The target is a YhcH/YjgK/YiaL family protein from the Terrabacteria group.

Target sequence: MIINKLSNAEQYYGISQRIEAGLKYLKNTDLEKLEIGKYEIDGKNIIAVVSEYETKDIEKGKWEAHKKHIDIQFVVSGKEKIGYAYINEMKESSEYDEEKDVVFLKGEGDMLLVNEGTFAIFAPEDVHMPTINAGNRNHVKKVVVKILV

Starting minibinder sequence: NARAEARALLRELIRMARYLHSDLNALTQAEYEDFVEIFTKFQREIRNGDEGQLRDAIRRQRELRRELRRMIREAEQ

Modelled complex:
């Protein structure tokens, strides 16, 4: 798992060409003007999902993991907490949904503050619980770059 | 006109999906992202469509609105 400001994204370009492409997309796109939707960066290999939502209490959160994708989660505006746990410390609580590439898990982890201008990278072994209140309920605009592994 | 109607309906559909997701907690994140994809398709049709295509999009938007209303009623019970 990686967490940093988008202004520092360049130090992570060396991980892979697809992570570099995803981070460059976030850096070079006027994300504030980008409408809710799905945008292809490199066919289905790299897509951006732009959404808006209100954050929620941690009791309503769900731990999830993706087997086929790396997530770069970027907060365009607002703030949230995202839970993090290592997959070996968690128990799967659902069958893997192959169509949506998601499995749900139960366990405990750490809560990370993700302010606007911050990205987090979650690999398949990184269990995460997004959309959690950072103090009060927040309106969040989020971009998730989904990178096919 | 049909384009204005389709835009207004799309805003309503987006608002309903956000309500299901954020207020009712009735959609997983993945399910909400599926609706985001549907909205992307409507946005393209609204931008590029002729009169017939816009009226077809409006018909499909009305069908989705009925489904979202049903989901909201079920989640509020």
């Amino acid at each position: 798992m990686i967490i940093n400001k988008l202004s520092n994204a360049e130090q992570y370009y060396g991980i892979s060409q697809r992570i570099e492409a995803g981070l460059k997309y976030l850096k070079n796109t006027d994300l504030e003007k980008l409408e809710i939707g799905k945008y292809e960066i490199d066919g289905k290999n790299i897509i951006a999902v732009v959404s808006e939502y209100e954050t929620k209490d941690i009791e309503k959160g769900k731990w999830e993991a993706h087997k086929k994708h790396i997530d770069i989660q970027f907060v365009v505006s607002g703030k949230e907490k995202i839970g993090y746990a290592y997959i070996n410390e968690m128990k799967e609580s659902s069958e893997y949904d192959e169509e949506k590439d998601v499995v749900f898990l139960k366990g405990e982890g750490d809560m990370l503050l993700v302010n606007e201008g911050t990205f987090a990278i979650f690999a398949p072994e990184d269990v995460h619980m997004p959309t959690i209140n950072a103090g009060n309920r927040n309106h969040v605009k989020k971009v998730v770059v989904k990178i096919l592994v | 006109n049909a384009r204005a109607e389709a835009r207004a309906l799309l805003r309503e559909l987006i608002r309903m999906a956000r309500y299901l997701h954020s207020d009712l907690n009735a959609l997983t994140q993945a399910e909400y992202e599926d609706f985001v994809e549907i909205f992307t398709k409507f946005q393209r049709e609204i931008r590029n469509g002729d009169e017939g295509q816009l009226r077809d999009a409006i018909r499909r938007q009305r069908e989705l609105r009925r489904e979202l209303r049903r989901m909201i009623r079920e989640a509020e019970q």

Every structure described here, and every gain, loss or lack of change in binding, is computed rather than measured.

The first trial puts phenylalanine in place of the binder's Glu37, a second-helix residue that lies against the target's Lys38 and forms a salt bridge with it. Predicted affinity falls. The ring still touches Lys38 but cannot pair with its charge, and elsewhere the binder's Arg18 loses a hydrogen bond to the target's His139, although new contacts form with the target's Tyr53 and Lys60. A bulky aromatic group may sit awkwardly here. The starting design is retained.

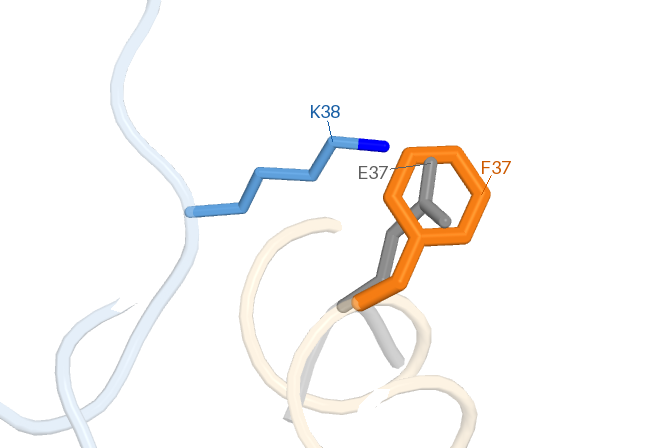
Phenylalanine in place of Glu37 near the target's Lys38, with the old side chain gray, the new one orange and target residues blue. Only one of the repeated predictions is pictured each time, with dashes for its possible hydrogen bonds; only those that persist from model to model count as bonds in the text.

Trial 2 introduces arginine in place of Glu33, which rests on the target's Val49 from the binder's second helix and forms a salt bridge with the target's Lys146. The variant is far less likely to bind, by the model, and is discarded. No reliable bound arrangement emerges, but a positive charge facing Lys146 would plausibly turn attraction into repulsion.

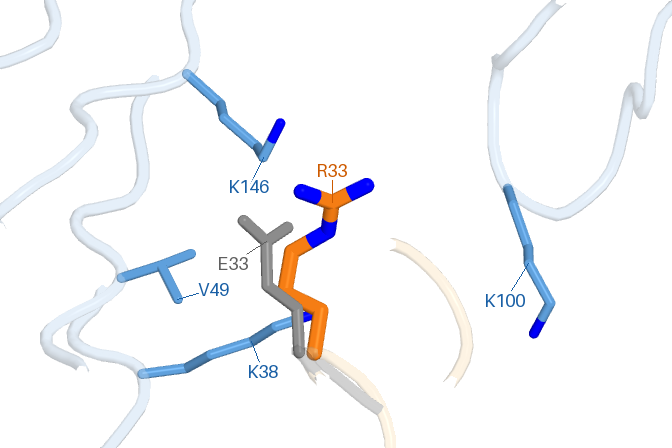
Arginine in place of Glu33, overlaid on the earlier design's pose, with the target's Lys38, Val49, Lys100 and Lys146.

Trial 3 has aspartate in place of Glu31, a second-helix residue that touches Lys100 in a target loop. This mutation is predicted to boost binding. Asp31 forms a salt bridge with the lysine, while the binder's Arg18 gives up its hydrogen bond to His139. The shorter side chain may hold the same negative charge in a somewhat better position. This variant becomes the best design so far.

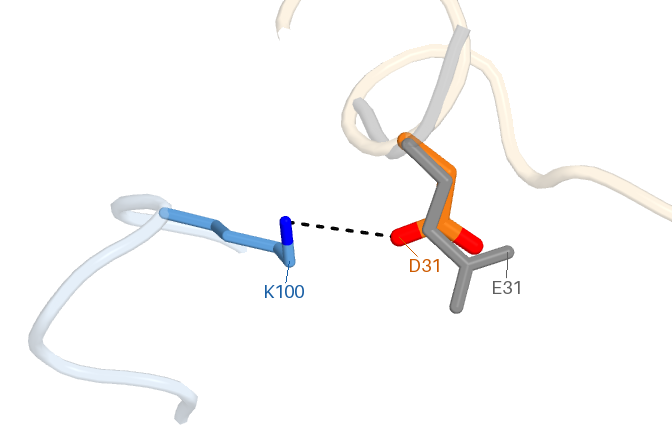
Aspartate in place of Glu31, beside the target's Lys100.

In trial 4, leucine stands in place of Asp31, the binder residue now paired with Lys100. Predicted affinity falls steeply, and the model cannot place the binder with confidence. Leucine is branched like aspartate but nonpolar, so it probably offers little to a charged lysine on a loop. Asp31 stays.

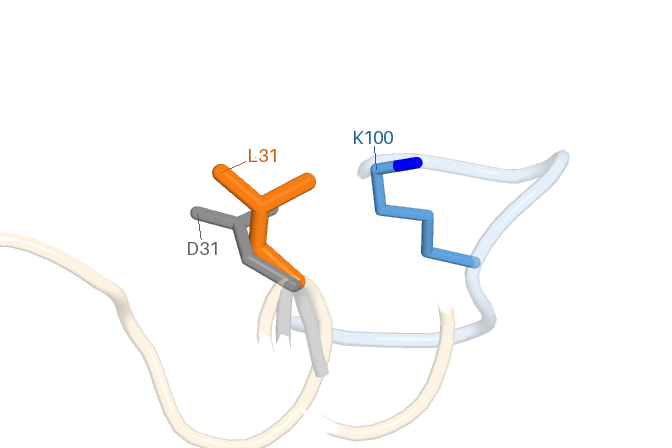
Leucine in place of Asp31, shown with the target's Lys100.

Trial 5 puts leucine in place of Arg18, on the binder's first helix, which in the best design so far leans against the target's Tyr53. The mutation is predicted to diminish binding greatly and is dropped. Leucine still touches Tyr53, but the binder's Tyr32 no longer does. These contacts hardly explain so large an effect. Arginine's reach and positive charge may matter near the target's Glu52, its salt-bridge partner in the starting design.

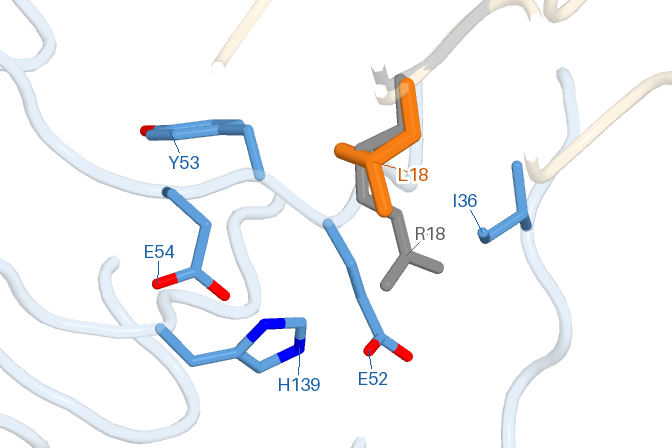
Leucine in place of Arg18, among the target's Ile36, Glu52, Tyr53, Glu54 and His139.

Trial 6 places tryptophan in place of Asp31, the salt-bridge partner of Lys100. By the model, this design is much less likely to bind. The indole lies against the lysine, but that contact apparently cannot substitute for a small acidic group. Together with the leucine result, this suggests that position 31 tolerates hydrophobic side chains poorly, and aspartate is kept.

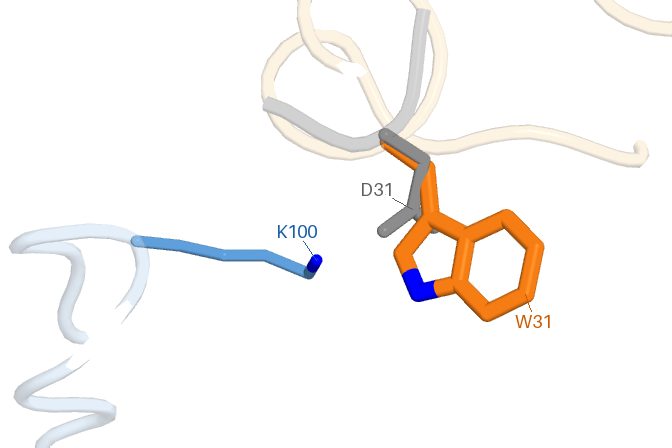
Tryptophan in place of Asp31, next to the target's Lys100.

Trial 7 uses alanine in place of Glu37, which both touches the target's Lys38 and pairs with its charge. Predicted affinity is essentially unchanged. Alanine keeps the contact without the salt bridge, so that ion pair seems to contribute little, and the earlier loss with phenylalanine more likely reflects bulk than missing charge. With nothing gained, Glu37 remains.

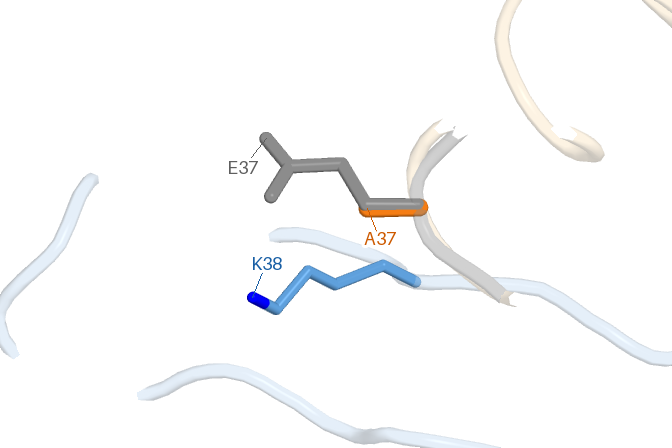
Alanine in place of Glu37, with the target's Lys38.

Trial 8 brings glutamate in place of Asp34, another second-helix residue that forms a salt bridge with the target's Lys100. The model finds the variant about as likely to bind as the best design so far. The bridge survives, presumably because the flexible lysine can meet an acid of either length. The mutation is not carried forward.

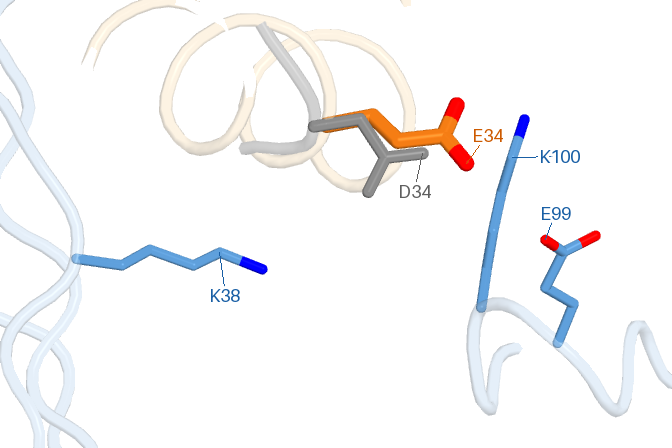
Glutamate in place of Asp34, near the target's Lys38, Glu99 and Lys100.

Trial 9 sets phenylalanine in place of His21, which lies on the binder's first helix against the target's Tyr53. Predicted affinity rises. Phe21 maintains the tyrosine contact and also reaches the target's Thr131. A slightly larger, nonpolar ring probably fills this space better and is easier to bury than histidine, whose nitrogens need polar partners. The best design so far now carries both Asp31 and Phe21.

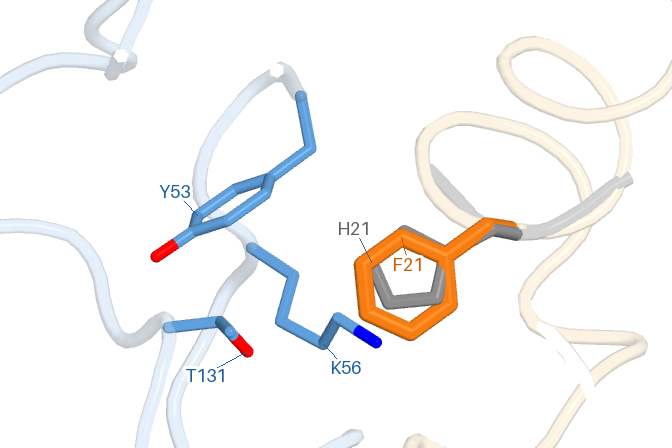
Phenylalanine in place of His21, with the target's Tyr53, Lys56 and Thr131.

Trial 10 restores glutamate in place of Asp31, which still pairs with Lys100. Predicted affinity holds roughly steady, even though Glu31 only grazes the lysine. The advantage of aspartate in trial 3 is therefore not evident alongside Phe21. An acidic side chain seems to matter more here than one particular salt bridge. Asp31 is retained.

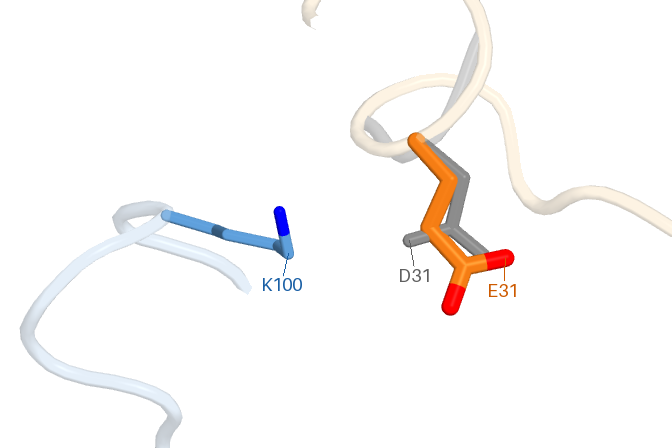
Glutamate in place of Asp31, alongside the target's Lys100.

Trial 11 again has arginine in place of Glu33, now with Asp31 and Phe21 present; the glutamate still touches Val49 and pairs with Lys146. The mutation is predicted to diminish binding sharply and is set aside. This time the model does yield a bound arrangement, in which arginine touches Val49 but brings its positive charge close to Lys146, supporting the idea of repulsion. A new contact between the binder's Tyr32 and the target's Ser51 does not compensate.

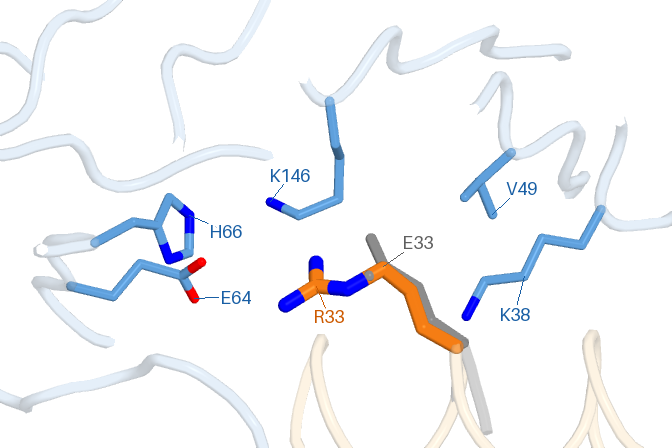
Arginine in place of Glu33, amid the target's Lys38, Val49, Glu64, His66 and Lys146.

Trial 12 puts methionine in place of Glu33, the binder's link to Val49 and Lys146. The result is less likely to bind, by the model, though the loss is smaller than with arginine. Methionine touches Val49 and additionally the target's Val144, but forms no salt bridge. A neutral chain would avoid repulsion, yet its extra nonpolar contact seems worth less than the ion pair. Glu33 stays.

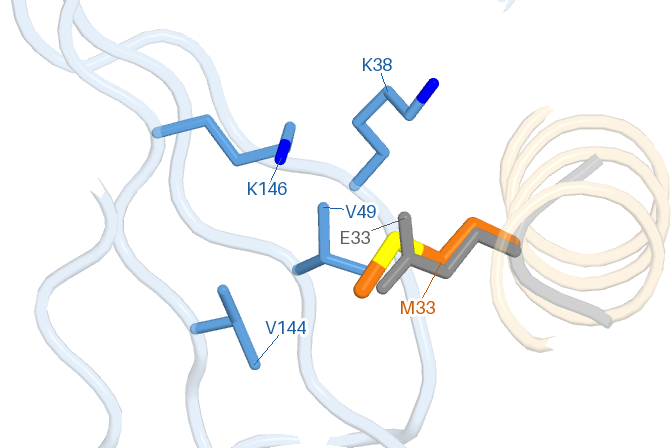
Methionine in place of Glu33, with the target's Lys38, Val49, Val144 and Lys146.

In trial 13, the binder has tyrosine in place of Phe21, whose ring touches the target's Tyr53 and Thr131. Predicted affinity falls, so phenylalanine is kept. Tyr21 still meets Tyr53 but loses Thr131. The added hydroxyl may lack room or a hydrogen-bonding partner, shifting the ring away from the threonine.

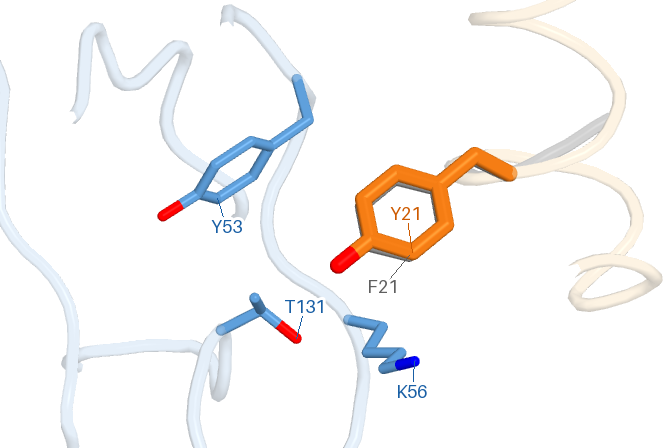
Tyrosine in place of Phe21, near the target's Tyr53, Lys56 and Thr131.

Trial 14 introduces methionine in place of Phe21, the ring spanning Tyr53 and Thr131. This is predicted to diminish binding severely. Methionine merely brushes Thr131, and neither it nor the binder's Arg18 touches Tyr53, although the binder's Tyr32 picks up Ser51. A thin, flexible chain probably cannot reproduce the broad face of an aromatic ring. The variant is discarded.

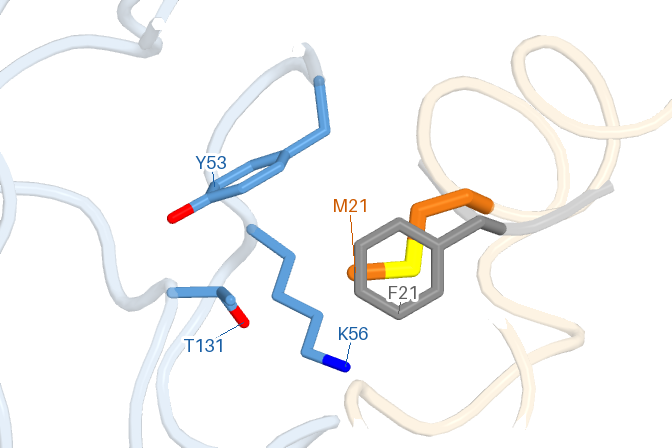
Methionine in place of Phe21, beside the target's Tyr53, Lys56 and Thr131.

Trial 15 has lysine in place of Glu33, which contacts Val49 and the charged tip of Lys146 on the target. The design becomes far less likely to bind, by the model, and its position on the target is uncertain. The agreement with arginine suggests that positive charge itself is the difficulty at this site. Glutamate is retained.

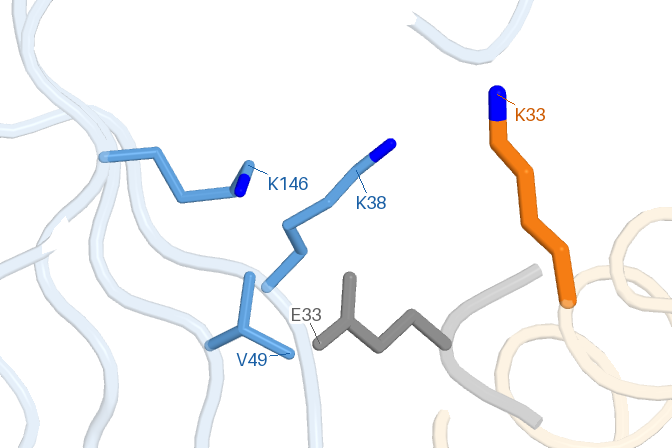
Lysine in place of Glu33, shown with the target's Lys38, Val49 and Lys146.

Trial 16 puts leucine in place of Phe21, the binder residue lying against Tyr53 and Thr131. Predicted affinity falls, though less than with methionine. Leucine reaches Tyr53 but not Thr131. Elsewhere, the binder's Arg18 trades its Tyr53 contact for a hydrogen bond to His139, and its Tyr32 meets Ser51. Hydrophobicity alone seems insufficient, since only phenylalanine among the residues tried engages both partners. Phe21 stays.

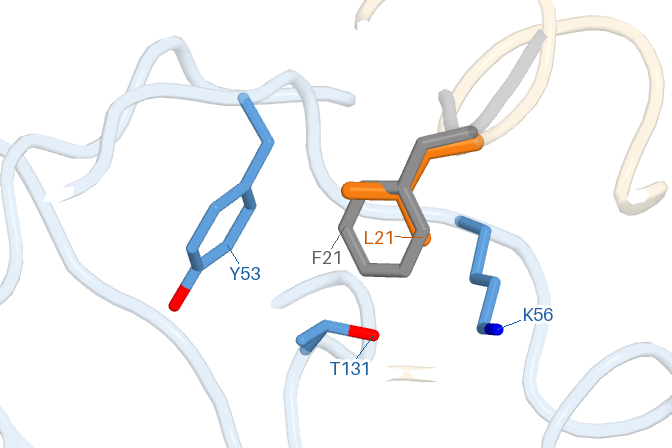
Leucine in place of Phe21, with the target's Tyr53, Lys56 and Thr131.

Trial 17 uses leucine in place of Gln43, a second-helix residue that hydrogen-bonds to the target's Glu35 and to the backbone of its Ile36. The mutation is predicted to diminish binding and is not adopted. Leucine rests against Glu35 but can make neither hydrogen bond. The binder's Arg47 gains a salt bridge with Glu35, which apparently does not replace the amide's hold on this loop.

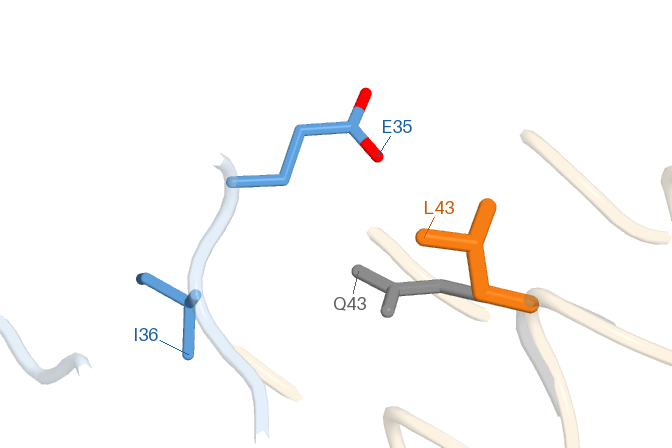
Leucine in place of Gln43, next to the target's Glu35 and Ile36.

Trial 18 puts asparagine in place of Asp34, which forms a salt bridge with Lys100. Predicted affinity falls, and Asp34 is kept. Asparagine has nearly the same shape but no charge, and makes only marginal contact with the lysine. Since glutamate was tolerated, negative charge appears to count for more than length here.

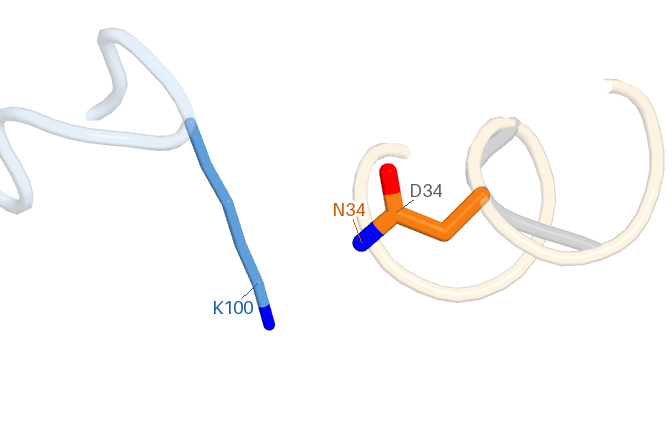
Asparagine in place of Asp34, near the target's Lys100.

The best design overall comes from trial 9, with phenylalanine in place of His21 and aspartate in place of Glu31. By the model, it is much more likely to bind than the starting design, and its interface is predicted with confidence.

Final sequence: NARAEARALLRELIRMARYLFSDLNALTQADYEDFVEIFTKFQREIRNGDEGQLRDAIRRQRELRRELRRMIREAEQ

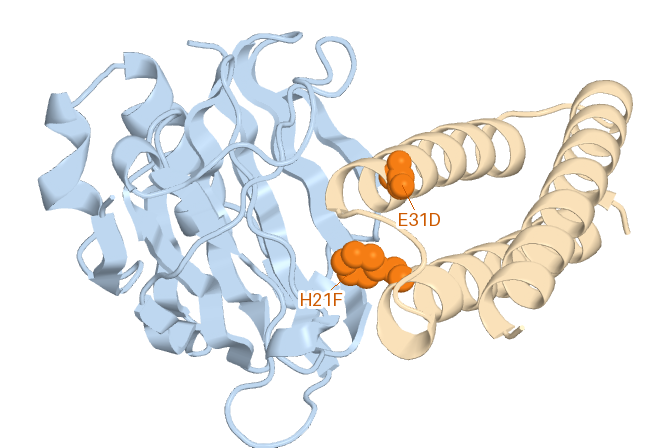
The whole final complex, with the target pale blue, the binder pale orange and the side chains that differ from the start as orange spheres.

Against this target, the predictions favor a binder that combines an aromatic contact on its first helix with acidic residues on its second. Position 21 does best with phenylalanine spanning the target's Tyr53 and Thr131, ahead of histidine, tyrosine, leucine and especially methionine. Nearby, position 18 strongly favors arginine over leucine beside the target's Glu52 and Tyr53. Position 33 favors glutamate facing the target's Lys146, while positions 31 and 34 favor either aspartate or glutamate near its Lys100. Position 43 favors glutamine's hydrogen bonds to the target's Glu35 and Ile36 over a nonpolar contact.

The modelled interface also includes polar links from the binder's Ser22, Asp23, Asn25, Tyr32 and Thr40, whose importance is untested. Not every such link need matter, since position 37 gives up its salt bridge for alanine at little predicted cost. The predictions weigh most heavily against positive charge at 33, large hydrophobic residues at 31, leucine at 18 and methionine at 21, and less heavily against a bulky ring at 37 or the loss of negative charge at 33 or 34.